Side-chain swaps in a nanobody against a YCII-related protein

The target is the YCII-related domain-containing protein from Duganella guangzhouensis.

Target sequence: MTRVTFLARRSVMPTTKYVLFYKPDPAAFPKAGALFPSHVAHFSAFREQGRLISFGAFADLVGHGSMGIFPSKADAEEFVKNDPFVKEGIVATHEIREWTDSVG

Starting nanobody, numbered sequentially along the chain: QVQLQESGGGLVQAGGSLRLSCAASGSILIFNILGWYRQAPGKLRELVAAISRRGSTVYADSVKGRFTISRDNAKNTVYLQMNSLKAEDTAVYYCNAFRYIGLRLDLYWGQGTQVTVSS

None of these binders has been made or assayed; all structures and effects on binding are predictions.

1. S52R, in the binder's CDR2, makes predicted binding much weaker. Ser52 hydrogen-bonds to target Asp60 and rests against Val62, whereas the arginine variant cannot be placed reliably. Arginine could pair with an aspartate in principle, but probably lacks room here. The starting design remains the running best.

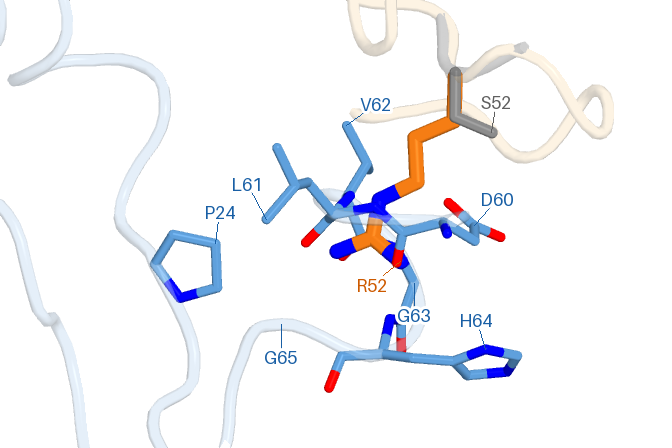
S52R is overlaid on the earlier pose near target Asp60 and Val62, with the old side chain gray, the new one orange and target residues blue. Only one of the repeated predictions is pictured each time, with dashes for its possible hydrogen bonds; the text follows the consensus of the predictions, so the two can differ.

2. With Y100W, in CDR3, the modelled interaction gets weaker. Tyr100 lies against target Phe36 and Ala57, and the contacts of its replacement are uncertain. The larger indole may fit this space poorly, and the swap is dropped.

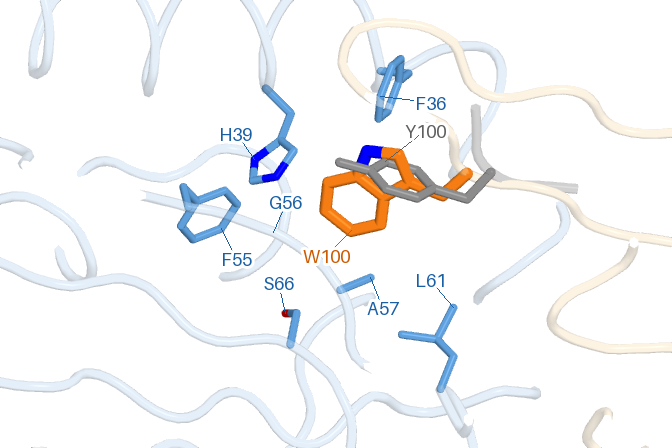
Y100W is shown with target Phe36, His39 and Ala57.

3. I33F/G102W enlarges residues in CDR1 and CDR3, and predicted binding is far weaker. Ile33 meets target Phe29, Leu61 and Val62, while Gly102 only grazes target Phe36. No dependable pose emerges for the variant. Either ring might crowd the interface, and neither is kept.

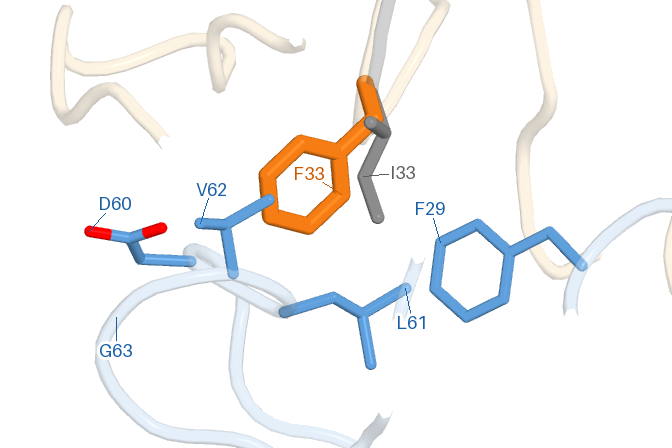
I33F is superimposed on the earlier pose beside target Phe29, Leu61 and Val62.

4. The CDR3 pair F98I/L105Y greatly weakens the modelled interaction and is discarded. Phe98 covers target Phe29 and Leu61, and Leu105 sits against target Ala32 and Phe36. The new contacts are unresolved, but the result suggests that shape matters here as well as hydrophobicity.

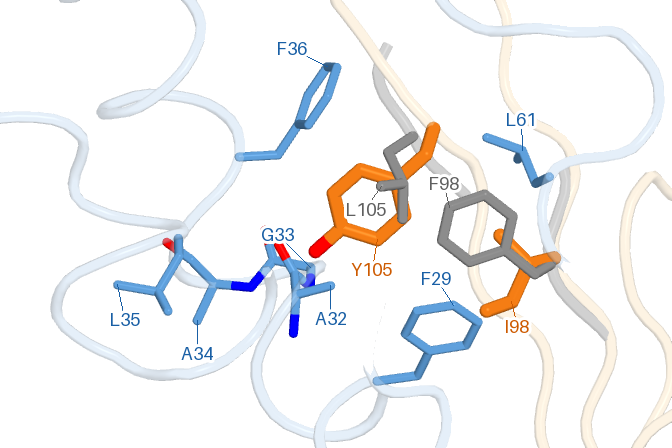
F98I/L105Y is laid over the earlier pose with target Phe29, Ala32, Phe36 and Leu61.

5. Predicted binding is much weaker with N32R/R53M, spanning CDR1 and CDR2. Asn32 touches target Leu61, Arg53 has no lasting partner, and the variant's placement is uncertain. A long, charged residue beside that leucine may be unfavorable, although an indirect effect of Met53 is also possible. Both swaps are dropped.

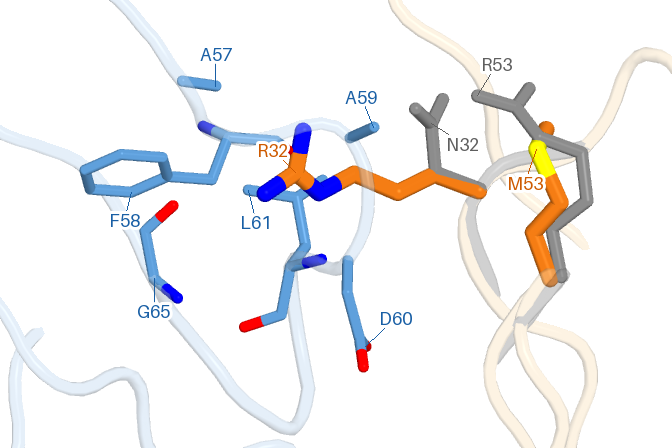
N32R/R53M is overlaid on the earlier pose near target Ala59, Asp60 and Leu61.

6. I33A, alone in CDR1, leaves the modelled interaction far weaker. Ile33 contacts target Phe29, Leu61 and Val62, and the alanine variant has no well-defined pose. A methyl group is probably too short to fill this hydrophobic patch, so the running best keeps isoleucine.

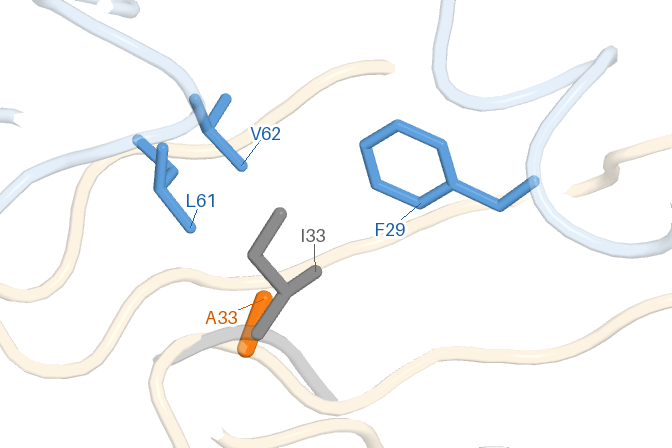
I33A is set on the earlier pose among target Phe29, Leu61 and Val62.

7. S56Y/L103F, in CDR2 and CDR3, gives weaker predicted binding and is set aside. Ser56 hydrogen-bonds to target Asp60, and Leu103 leans on target Phe43. Where the new rings settle is unclear. Tyrosine may hold its hydroxyl too far out to replace serine's, or phenylalanine may fit less well than leucine.

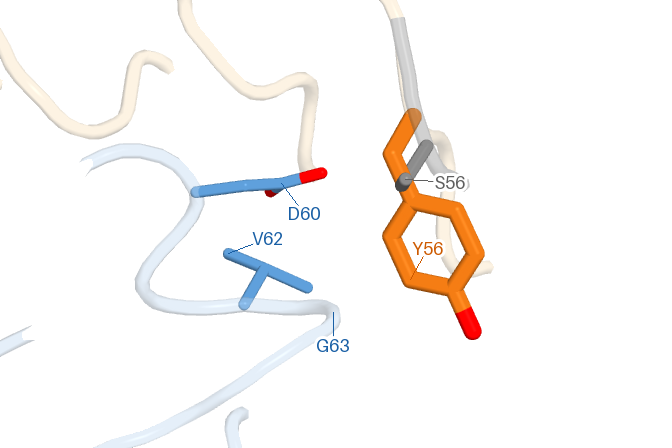
S56Y appears with target Asp60, Val62 and Gly63.

8. The modelled interaction gets much weaker with F98Y/L105S in CDR3. The original residues face nonpolar surface, Phe98 at target Phe29 and Leu61, and Leu105 at target Ala32 and Phe36. The variant yields no trustworthy pose. Burying a hydroxyl or losing leucine's bulk could each be costly, and neither swap is retained.

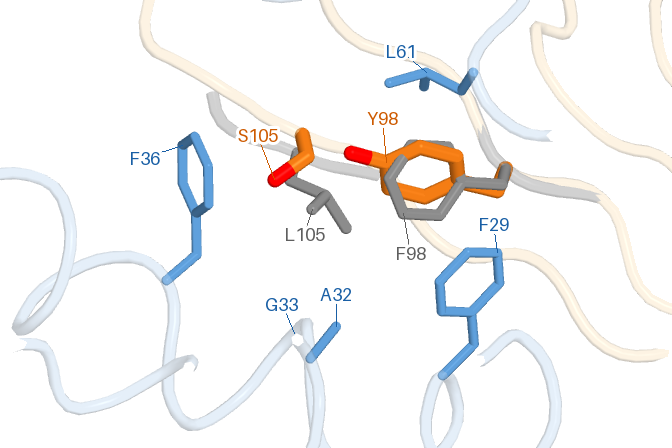
F98Y/L105S is superimposed on the earlier pose with target Phe29, Ala32, Phe36 and Leu61.

9. R104V/L105F, also in CDR3, makes predicted binding far weaker. Arg104 only brushes target Phe36, while Leu105 fits against both that ring and target Ala32. The replacements cannot be located with confidence. Crowding by Phe105 is plausible, but cannot be separated from the loss of arginine, and the pair is dropped.

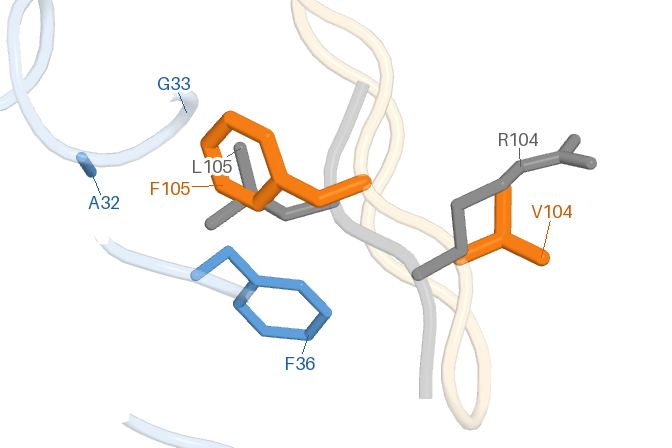
R104V/L105F is shown beside target Ala32, Gly33 and Phe36.

10. With L107Q, in CDR3, predicted binding is stronger. Leu107 makes only glancing contact with target Phe29, Pro30 and Gly33, whereas Gln107 hydrogen-bonds to the backbone of Phe29. An amide that engages this helix seems more useful than a loosely seated hydrocarbon. This variant becomes the running best.

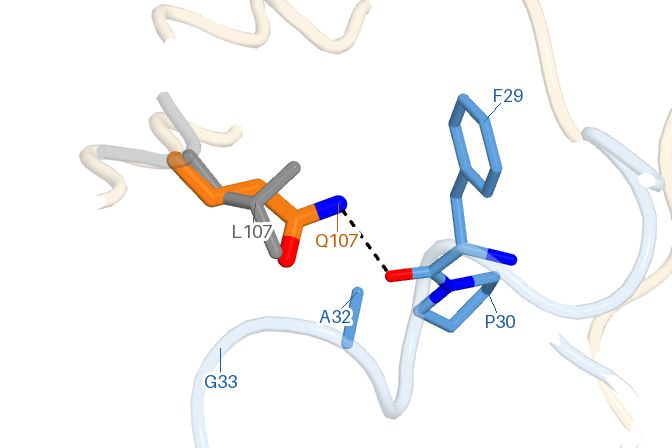
L107Q is shown with target Phe29, Pro30 and Gly33.

11. F98V/Q107I, both in CDR3, sharply weakens the modelled interaction. In the running best, Phe98 lies against target Phe29 and Gln107 bonds to that residue's backbone. The new arrangement is uncertain, but valine has less reach and isoleucine's side chain cannot hydrogen-bond, so both contacts may suffer. Phe98 and Gln107 stay.

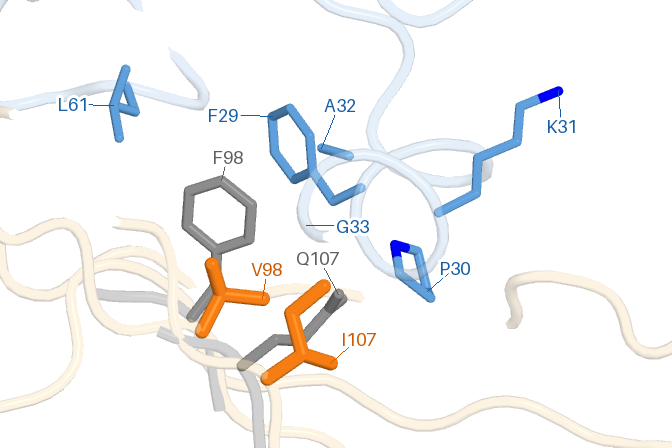
F98V/Q107I appears near target Phe29, Pro30, Gly33 and Leu61.

12. I33V/S56T changes CDR1 and CDR2, and the modelled interaction gets stronger. Val33 preserves isoleucine's contacts with target Phe29, Leu61 and Val62. Thr56 keeps serine's hydrogen bond to target Asp60 and adds contact with Val62 and Gly63. Threonine's extra methyl may explain the gain, though neither swap is tested alone. Both join L107Q in the running best.

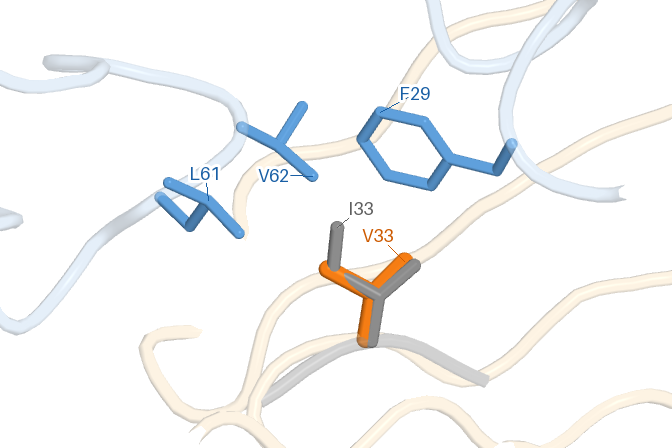
I33V is shown among target Phe29, Leu61 and Val62.

13. Predicted binding is far weaker after S52F in CDR2. Phenylalanine lacks the hydroxyl that Ser52 offers to target Asp60 and needs more room beside target Val62, and the variant finds no reliable pose. Together with S52R, this suggests a tight, polar site. Serine stays.

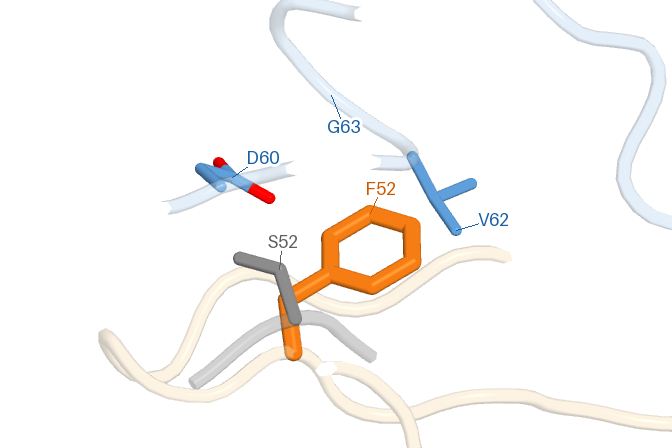
S52F appears beside target Asp60, Val62 and Gly63.

14. N32Y, in CDR1, leaves predicted binding about the same. Asn32 rests on target Leu61, while Tyr32 only skims target Ala57, Phe58, Ala59 and Leu61. Elsewhere, binder Ser52, Arg53 and Leu103 gain packing with target Asp60, Ala59 and Val40, respectively. These changes bring no evident net benefit, and the swap is not carried forward.

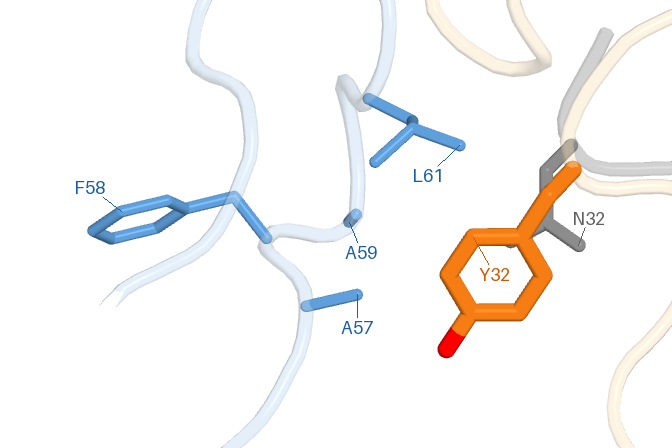
N32Y is shown with target Ala57, Phe58, Ala59 and Leu61.

15. R54L/Y100I, in CDR2 and CDR3, gives stronger predicted binding. Leu54 contacts target Ala59 and Asp60 as arginine does in the running best. Ile100 trades tyrosine's packing on target Phe36 and Ala57 for light contact with those residues and Leu61. Meanwhile, binder Leu103 gains contact with target Val40, Leu105 with target Ala32, and Gln107 adds a hydrogen bond to the backbone of target Gly33. A smaller residue 100 may let CDR3 settle closer, but Leu54 could also contribute. Both enter the running best.

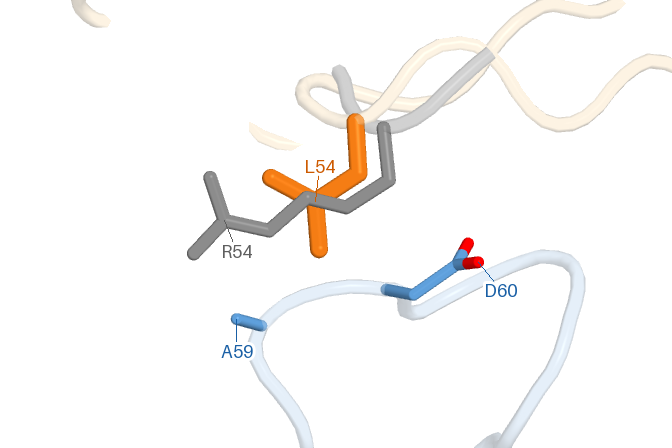
R54L is shown beside target Ala59 and Asp60.

16. With S52D/Q107Y, in CDR2 and CDR3, the modelled interaction gets weaker. Asp52 touches target Asp60 and Val62 and bonds to the backbone of Leu61, Val62 and Gly63, but binder positions 52 and 56 both lose their hydrogen bonds to Asp60. Tyr107 keeps the bond to the backbone of target Phe29 and lies against Pro30 and Gly33, no longer bonding to the latter. The lost bonds, or the neighboring negative charges, may outweigh the gains. The pair is dropped.

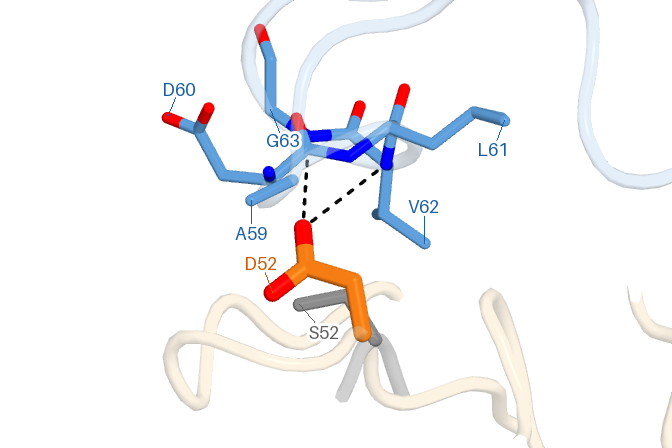
S52D appears with target Asp60, Leu61, Val62 and Gly63.

17. T56Q, in CDR2, weakens predicted binding. Gln56 still hydrogen-bonds to target Asp60 and also rests against it, but gives up threonine's contacts with target Val62 and Gly63. A compact side chain that can both bond and pack there seems to suit the site better, so Thr56 stays.

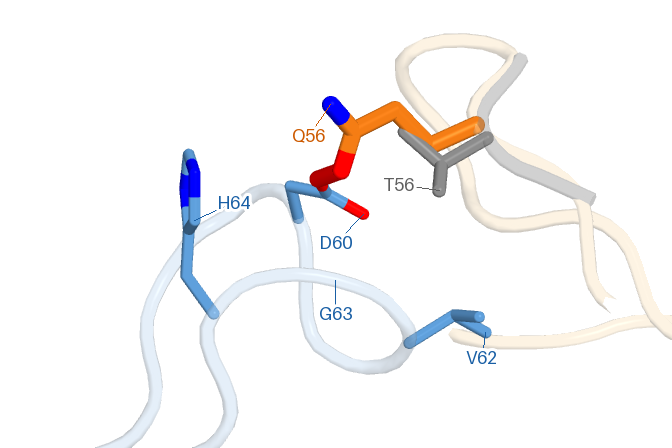
T56Q is shown with target Asp60, Val62 and Gly63.

The best design overall carries I33V/R54L/S56T/Y100I/L107Q. Its interface is confidently modelled, and its predicted binding is much stronger than that of the starting nanobody.

Final sequence: QVQLQESGGGLVQAGGSLRLSCAASGSILIFNVLGWYRQAPGKLRELVAAISRLGTTVYADSVKGRFTISRDNAKNTVYLQMNSLKAEDTAVYYCNAFRIIGLRLDQYWGQGTQVTVSS

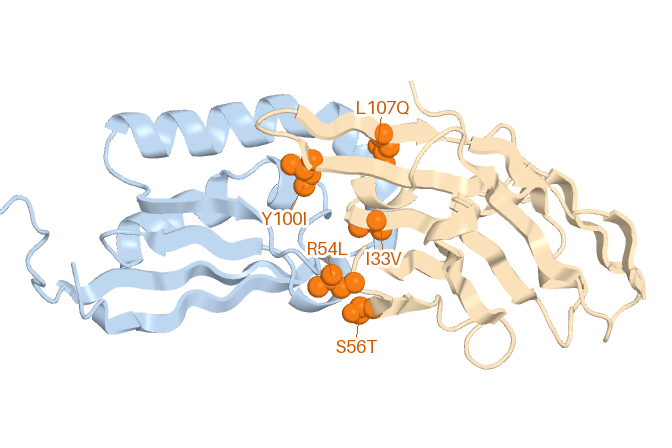
The final complex shows the target in pale blue and the binder in pale orange, with side chains that differ from the start as orange spheres.

The predictions favor closely fitted hydrophobic side chains against this target's nonpolar surface. Target Phe29, Leu61 and Val62 suit a medium-sized, branched residue at binder position 33, with binder Phe98 also covering the first two. Binder Leu103 meets target Val40 and Phe43, and binder Leu105 meets target Ala32 and Phe36. Every variant altering position 98, 103 or 105 fares worse, although each contains a second swap. Leu54 and Ile100 are favored as a pair. The binder's framework residues Tyr37, Leu47, Val58 and Trp109, never varied, complete the interface around target Pro26, Ala27, Pro30 and Val62.

For polar contacts, the predictions favor small hydroxyl-bearing residues, binder Ser52 and Thr56, beside target Asp60, and glutamine at 107 to reach the backbone of target Phe29 and Gly33. They disfavor bulky side chains at binder position 52, longer ones at 56, alanine at 33 and tryptophan at 100.